Side-chain edits in a minibinder against a YceI-like protein

The target is the lipid/polyisoprenoid-binding YceI-like domain-containing protein.

Target sequence: MIRPLIFALALLSPALYAQPVSYAINTDRTPITLSWHAFGGILSWANLDGVTGDVTLDPENEFSDRINVTIPVSTLVASNSLLTWQLKSDMFFDASRYPNIQFSSTRVVALSGGRFRVFGTLKVKDIQRPVILEATLEEHKMDESISLHATTAISRSAYHMDKFALVVDDRIAIKIEIQAIARSAS

Starting binder sequence: MEALLEAIDLAYEHMSNGDADRLRRRALSLVKRSDDPDKTIREAITEILVLIADAIDAAEDDNN

Co-folded model of the target and the binder:
Amino acid sequence: MIRPLIFALALLSPALYAQPVSYAINTDRTPITLSWHAFGGILSWANLDGVTGDVTLDPENEFSDRINVTIPVSTLVASNSLLTWQLKSDMFFDASRYPNIQFSSTRVVALSGGRFRVFGTLKVKDIQRPVILEATLEEHKMDESISLHATTAISRSAYHMDKFALVVDDRIAIKIEIQAIARSAS
Amino acid sequence: MEALLEAIDLAYEHMSNGDADRLRRRALSLVKRSDDPDKTIREAITEILVLIADAIDAAEDDNN
Repeated sequence: MIRPLIFALALLSPALYAQPVSYAINTDRTPITLSWHAFGGILSWANLDGVTGDVTLDPENEFSDRINVTIPVSTLVASNSLLTWQLKSDMFFDASRYPNIQFSSTRVVALSGGRFRVFGTLKVKDIQRPVILEATLEEHKMDESISLHATTAISRSAYHMDKFALVVDDRIAIKIEIQAIARSAS
Repeated sequence: MEALLEAIDLAYEHMSNGDADRLRRRALSLVKRSDDPDKTIREAITEILVLIADAIDAAEDDNN
């Protein structure tokens, strides 16, 4: 009596891993708005632009998601030229010594509805501090581009930018609009 | 103190009465409560002048 041979069909399990996608920030339009209050309620603002950097998204492992950006302080334009000069001076950003603001993510957490919580380190001048950004994906064309709106707030005294602390609020609100373009195999 | 009151008067010339009233009340309160009133006066004068510059620039932008 011959037992039938059971052929074990070797199932080729294709590695169906989604690949990480790297996006380069479109430096042509990267509006960043800083805002704060003086005398307990009078609004002041400044804009930054010219952001360079990269966004890498790994659908298989969000711990591998990375965001690294550089913001040139030379692009700073405040609500008036006196404030622009003051903010670029050694009273605040000290642009001649510290020409760039830098952000590097440590964790990117996807939330529902195209929202993200981005944990990272913000370097202003020679000082690094943890920051949390609340980001919303406004437009995503698969493997082509992403558009992001992000908000956060910082303490300016944490970066030793605390001149006029008696009359100017410590909290700086930050709003960011960024497009990033996929780095296809080029 | 005289320079601070002059800066406040200048704020009324260029800013809305609401904003000028707010900065006047806040500046005088801060000076009254300050451990270093001379520093507080200097900071208040400087920030008032920055805000006056905002009001001047906003008026120019509205005319463009």

All structures and binding effects described here are computed predictions, not laboratory measurements.

(1) The first round applies R26H/L51Y to the starting design. Binder R26, on helix 2, rests against target F39, while L51, on helix 3, meets target F39 and I42. The variant is predicted to bind far more weakly. It has no reliable placement on the target, perhaps because tyrosine is too bulky for the space leucine fills, though the loss of arginine may also matter.

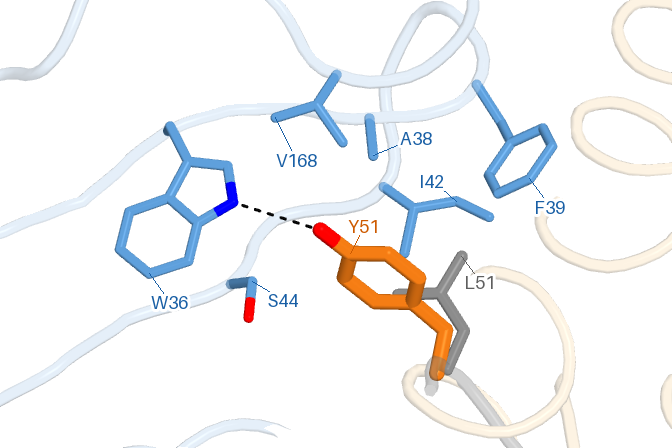
L51Y beside target F39 and I42, with the old side chain gray, the new one orange and target residues blue. Each close-up shows one of several predicted models, with close polar atoms joined by dashes; some don't hold up in repeat predictions, and the text doesn't count them.

(2) A44K/D54L changes two helix 3 residues: A44 touches target F39, and D54 hydrogen-bonds to target S79 and N80. By the model, binding becomes much less likely. No dependable complex emerges. Lysine may crowd the aromatic ring with a long, charged chain, and a leucine side chain cannot supply aspartate's hydrogen bonds.

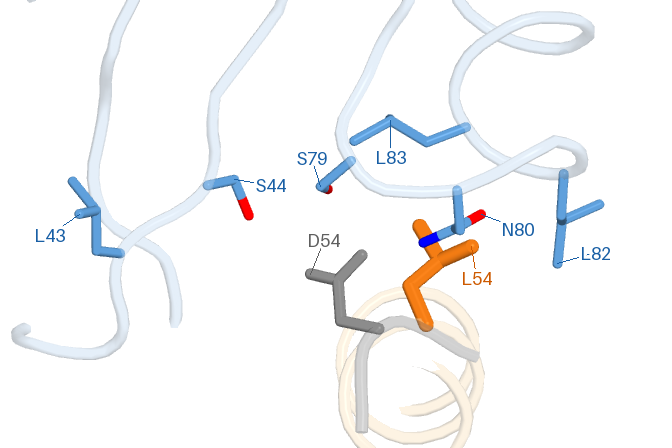
D54L near target S79 and N80, with the variant superimposed on the earlier pose.

(3) V50I/D54M again replaces the aspartate, along with binder V50, which lies against target L82 and L83 and bonds through its backbone to target N80. Predicted binding is far weaker, so the start remains the running best. The new contacts cannot be trusted, but both hydrophobic replacements of D54 accompany large losses, suggesting that its polar bonds matter.

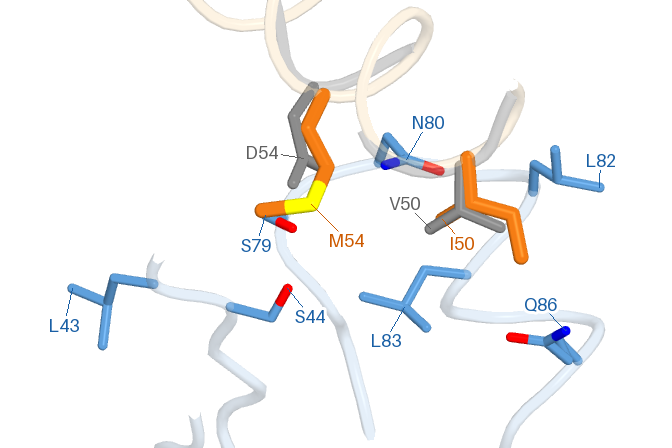
V50I/D54M overlaid on the earlier pose, near target S79, N80, L82 and L83.

(4) L23A/E47A shortens binder L23, which contacts target F39 and I42 from helix 2, and E47, which contacts target A38, F39, V167 and V168 from helix 3. This design is predicted to bind more tightly and becomes the running best. Each alanine touches only target F39. Removing a charge from nonpolar surroundings plausibly outweighs the lost packing, although the edits are not tested separately.

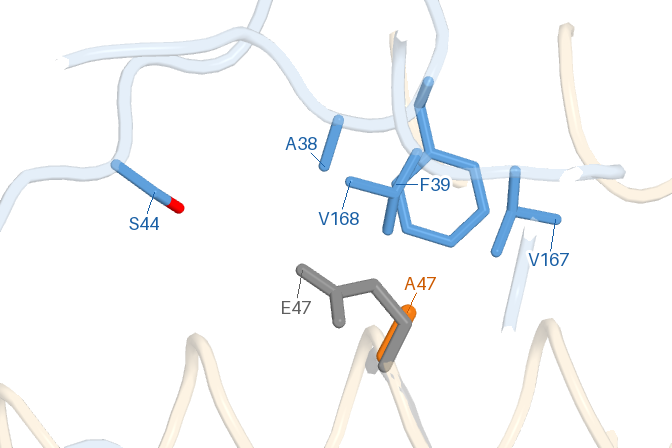
E47A among target A38, F39, V167 and V168.

(5) In D19Q/A44V, the original binder residues touch target I42 from helix 2 and target F39 from helix 3, respectively. The model rates the variant less likely to bind. Both contacts persist, and binder A47 also reaches target V167, so the contacts do not explain the decline.

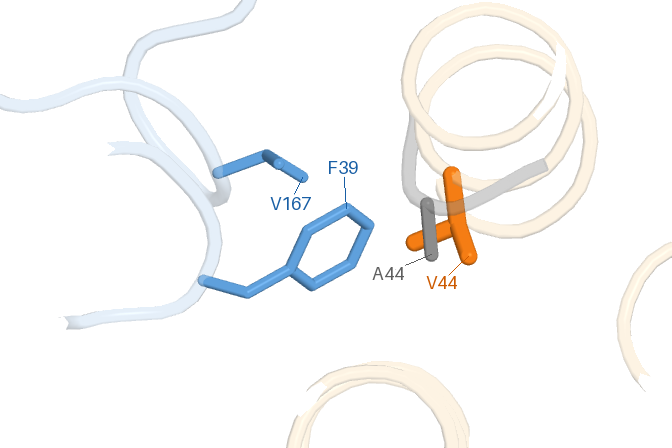
A44V with target F39 and V167.

(6) A47V/V50E alters binder A47, next to target F39, and V50, next to target L82 and L83. Much weaker binding is predicted. V47 reaches target F39, F164, V167 and V168. E50 keeps the backbone bond to target N80 and adds a hydrogen bond to target Q86, but no longer contacts either leucine. The new bond probably cannot repay the lost hydrophobic packing.

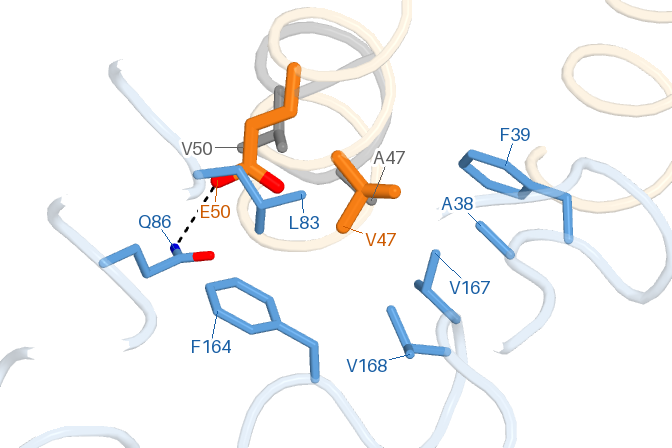
A47V/V50E with target F39, L83, Q86, F164, V167 and V168.

(7) Farther along helix 3, A53L/D57N replaces A53, which touches target N80 and L82, and D57, which touches target N80 and bonds to the backbone of target S81. Predicted binding is essentially unchanged, and the running best stands. L53 keeps the same partners, N57 bonds instead to the backbone of target S79, and binder A47 gains target V167. These positions appear to have room for alternatives.

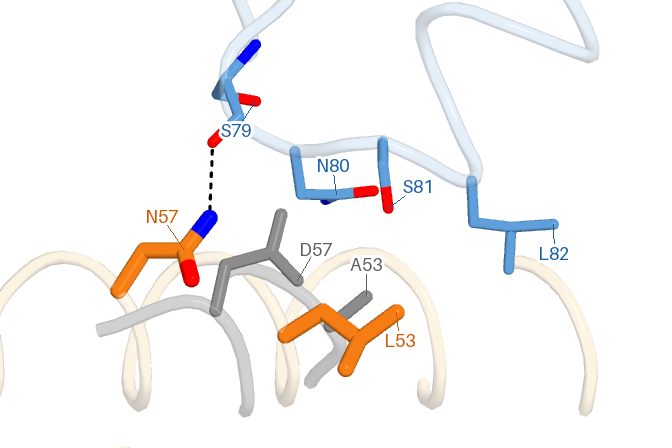
A53L/D57N alongside target S79, N80, S81 and L82.

(8) M15Q/D57N pairs the same asparagine with an edit to binder M15, a loop residue that only grazes target I42. The result is far less likely to bind, by the model. It yields no credible bound arrangement. Since D57N is tolerated in round 7, suspicion falls on M15Q, which might disturb the binder's own fold.

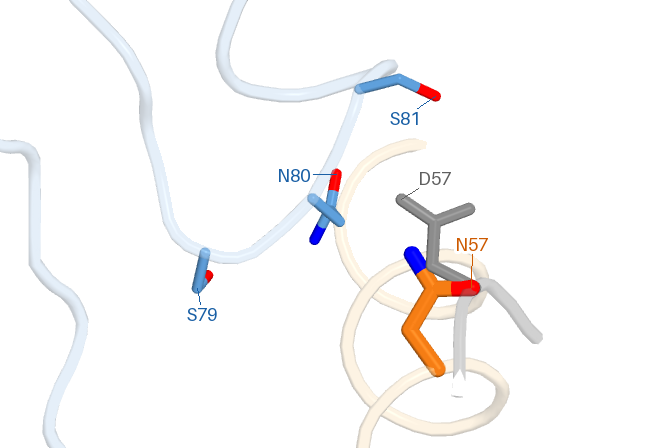
D57N near target S79, N80 and S81, with the variant placed on the earlier pose.

(9) R26P/E43R edits binder R26, which lies on target F39, and E43 of helix 3, which contacts target F164 and L166 and bonds to the latter's backbone. The pair is predicted to bind much more weakly. Its position on the target is uncertain. Proline may disrupt helix 2, while arginine reverses the charge at position 43, and either could be responsible.

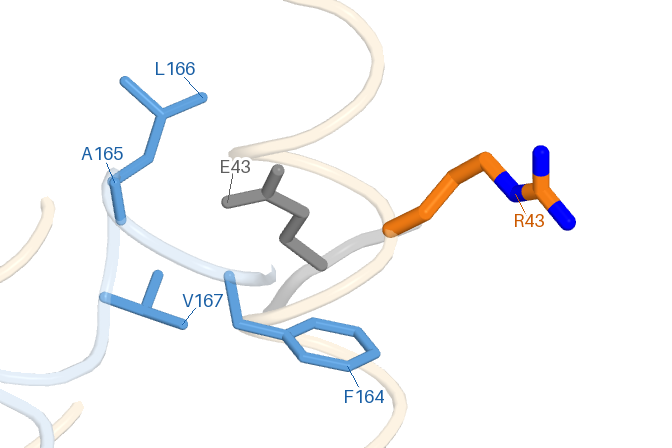
E43R superimposed on the earlier pose beside target F164 and L166.

(10) A23I/V50I enlarges binder A23, against target F39, and V50, against target L82 and L83. The model finds binding about equally likely, and neither edit is kept. I23 recovers the contact with target I42, while I50 reproduces valine's contacts. This apparent tolerance of isoleucine points toward D54M as the liability in round 3.

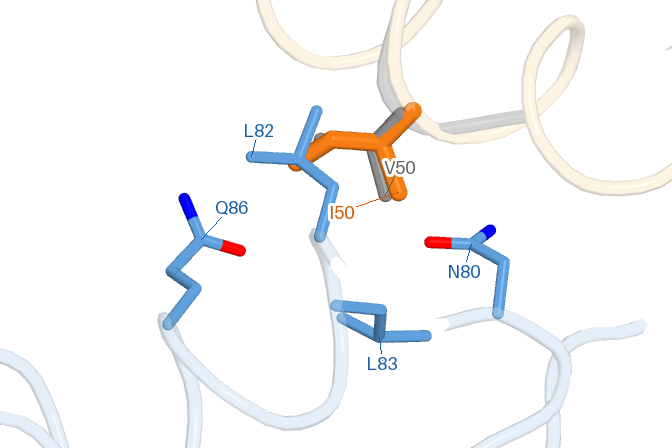
V50I with target N80, L82, L83 and Q86.

(11) K39A/I48V changes two helix 3 residues: binder K39 has no consistent target partner, and I48 presses on target F39. Binding is predicted to be far weaker. No trustworthy interface forms. Valine may leave a gap beside the aromatic ring, although an indirect effect of losing the lysine cannot be excluded.

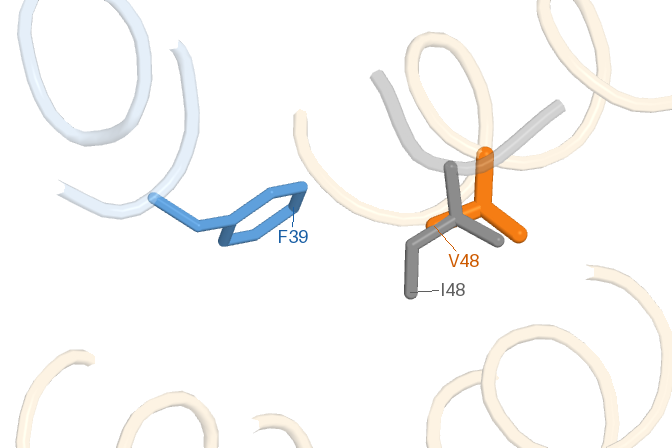
I48V beside target F39, with the variant overlaid on the earlier pose.

(12) A23I/A47V replaces both alanines from round 4, each of which touches only target F39. Tighter binding is predicted, making this the running best. I23 adds target I42, and V47 adds target F164, V167 and V168. Branched nonpolar side chains seem to fill this surface without burying a charge. The result also implicates V50E, more than A47V, in the round 6 loss.

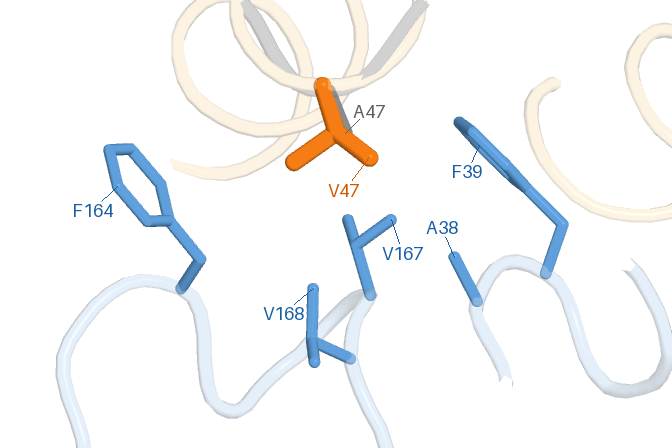
A47V among target A38, F39, F164, V167 and V168.

(13) E43D/D57K shortens binder E43, which contacts target F164 and L166, and reverses the charge of D57, now only brushing target N80 and S81. By the model, this variant is more likely to bind, and both edits carry forward. D43 retains only target F164, losing the hydrogen bond to L166, and K57 skims target S79 and N80. Binder R22 gains target F39 and G40, and binder L30 gains target L166, while packing of binder A27 on target F39 and of binder D54 on target S79 falls away. The benefit may come from helix 2 settling differently, but cannot be assigned to either edit.

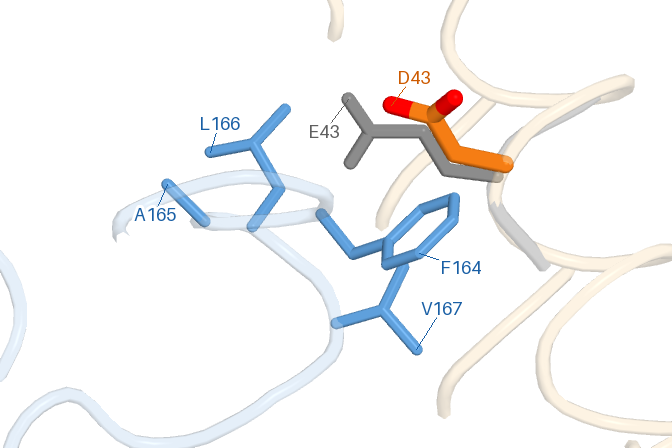
E43D near target F164, A165, L166 and V167.

(14) D43M/V47L lengthens binder D43, beside target F164, and V47, amid target F39, F164, V167 and V168. The prediction is for much weaker binding. With no reliable complex to inspect, one possible reading is that leucine fits poorly where compact valine sits well, though methionine may contribute.

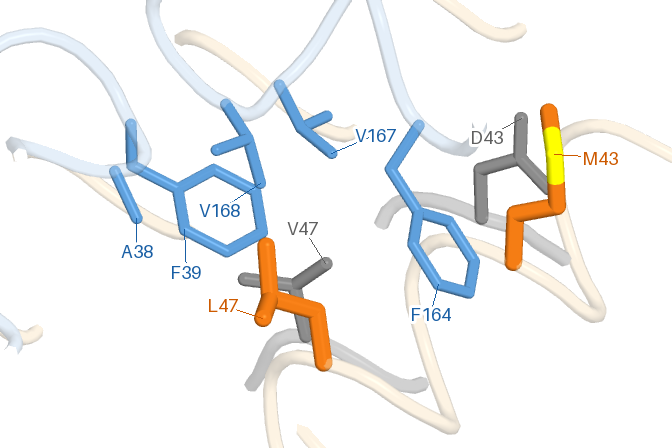
D43M/V47L with target F39, F164, V167 and V168.

(15) A27V/K57R alters two binder residues with marginal contacts: A27 on helix 2, near target F39, and K57, near target S79 and N80. The model makes binding far less likely, leaving the running best in place. The binder shifts, so that V27 meets target L82 and R57 meets target L166. Binder R22 loses target F39, and binder L30 loses target L166 and V167. Extra bulk at position 27 may prevent the earlier fit.

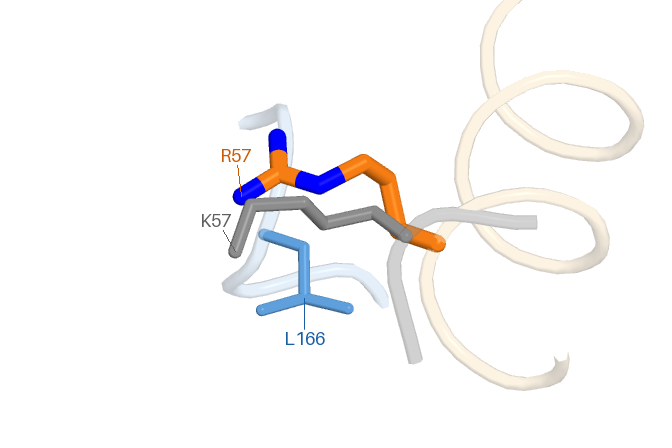
K57R near target L166, with the old binder superimposed on the new pose.

The best design overall comes from round 13. It carries L23I/E43D/E47V/D57K relative to the start and is predicted to bind far more tightly.

Final binder sequence: MEALLEAIDLAYEHMSNGDADRIRRRALSLVKRSDDPDKTIRDAITVILVLIADAIKAAEDDNN

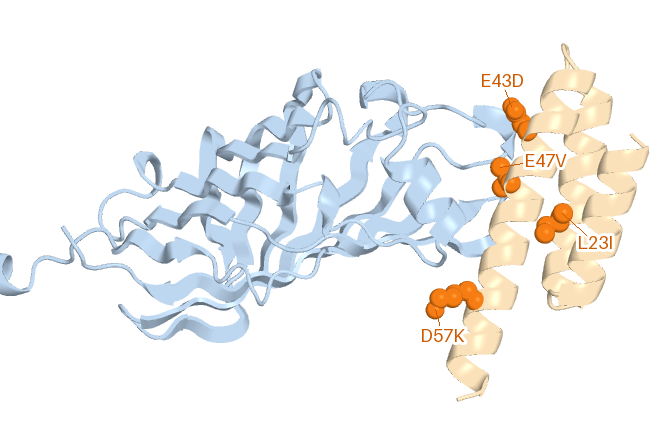
The final complex, with the target pale blue, the binder pale orange and side chains that differ from the start as orange spheres.

The predictions favor a binder that closely surrounds target F39 and I42, using nonpolar I23, A44, V47, I48 and L51, flanked by D19, R22 and R26. Binder position 47 appears best served by a compact, uncharged side chain that also reaches target F164, V167 and V168, with binder L30, D43 and T46 covering the same stretch. At the other patch, the model favors valine or isoleucine at binder position 50 against target L82 and L83, and aspartate at 54 to hydrogen-bond with target S79 and N80. Binder positions 53 and 57 seem more permissive.

Because every edit comes paired, what to avoid is inferred: charge at binder positions 47 and 50, added bulk at 27, 44 and 51, leucine at 47, a shorter side chain at 48, a hydrophobic residue at 54, proline within helix 2, and loss of the loop residue M15.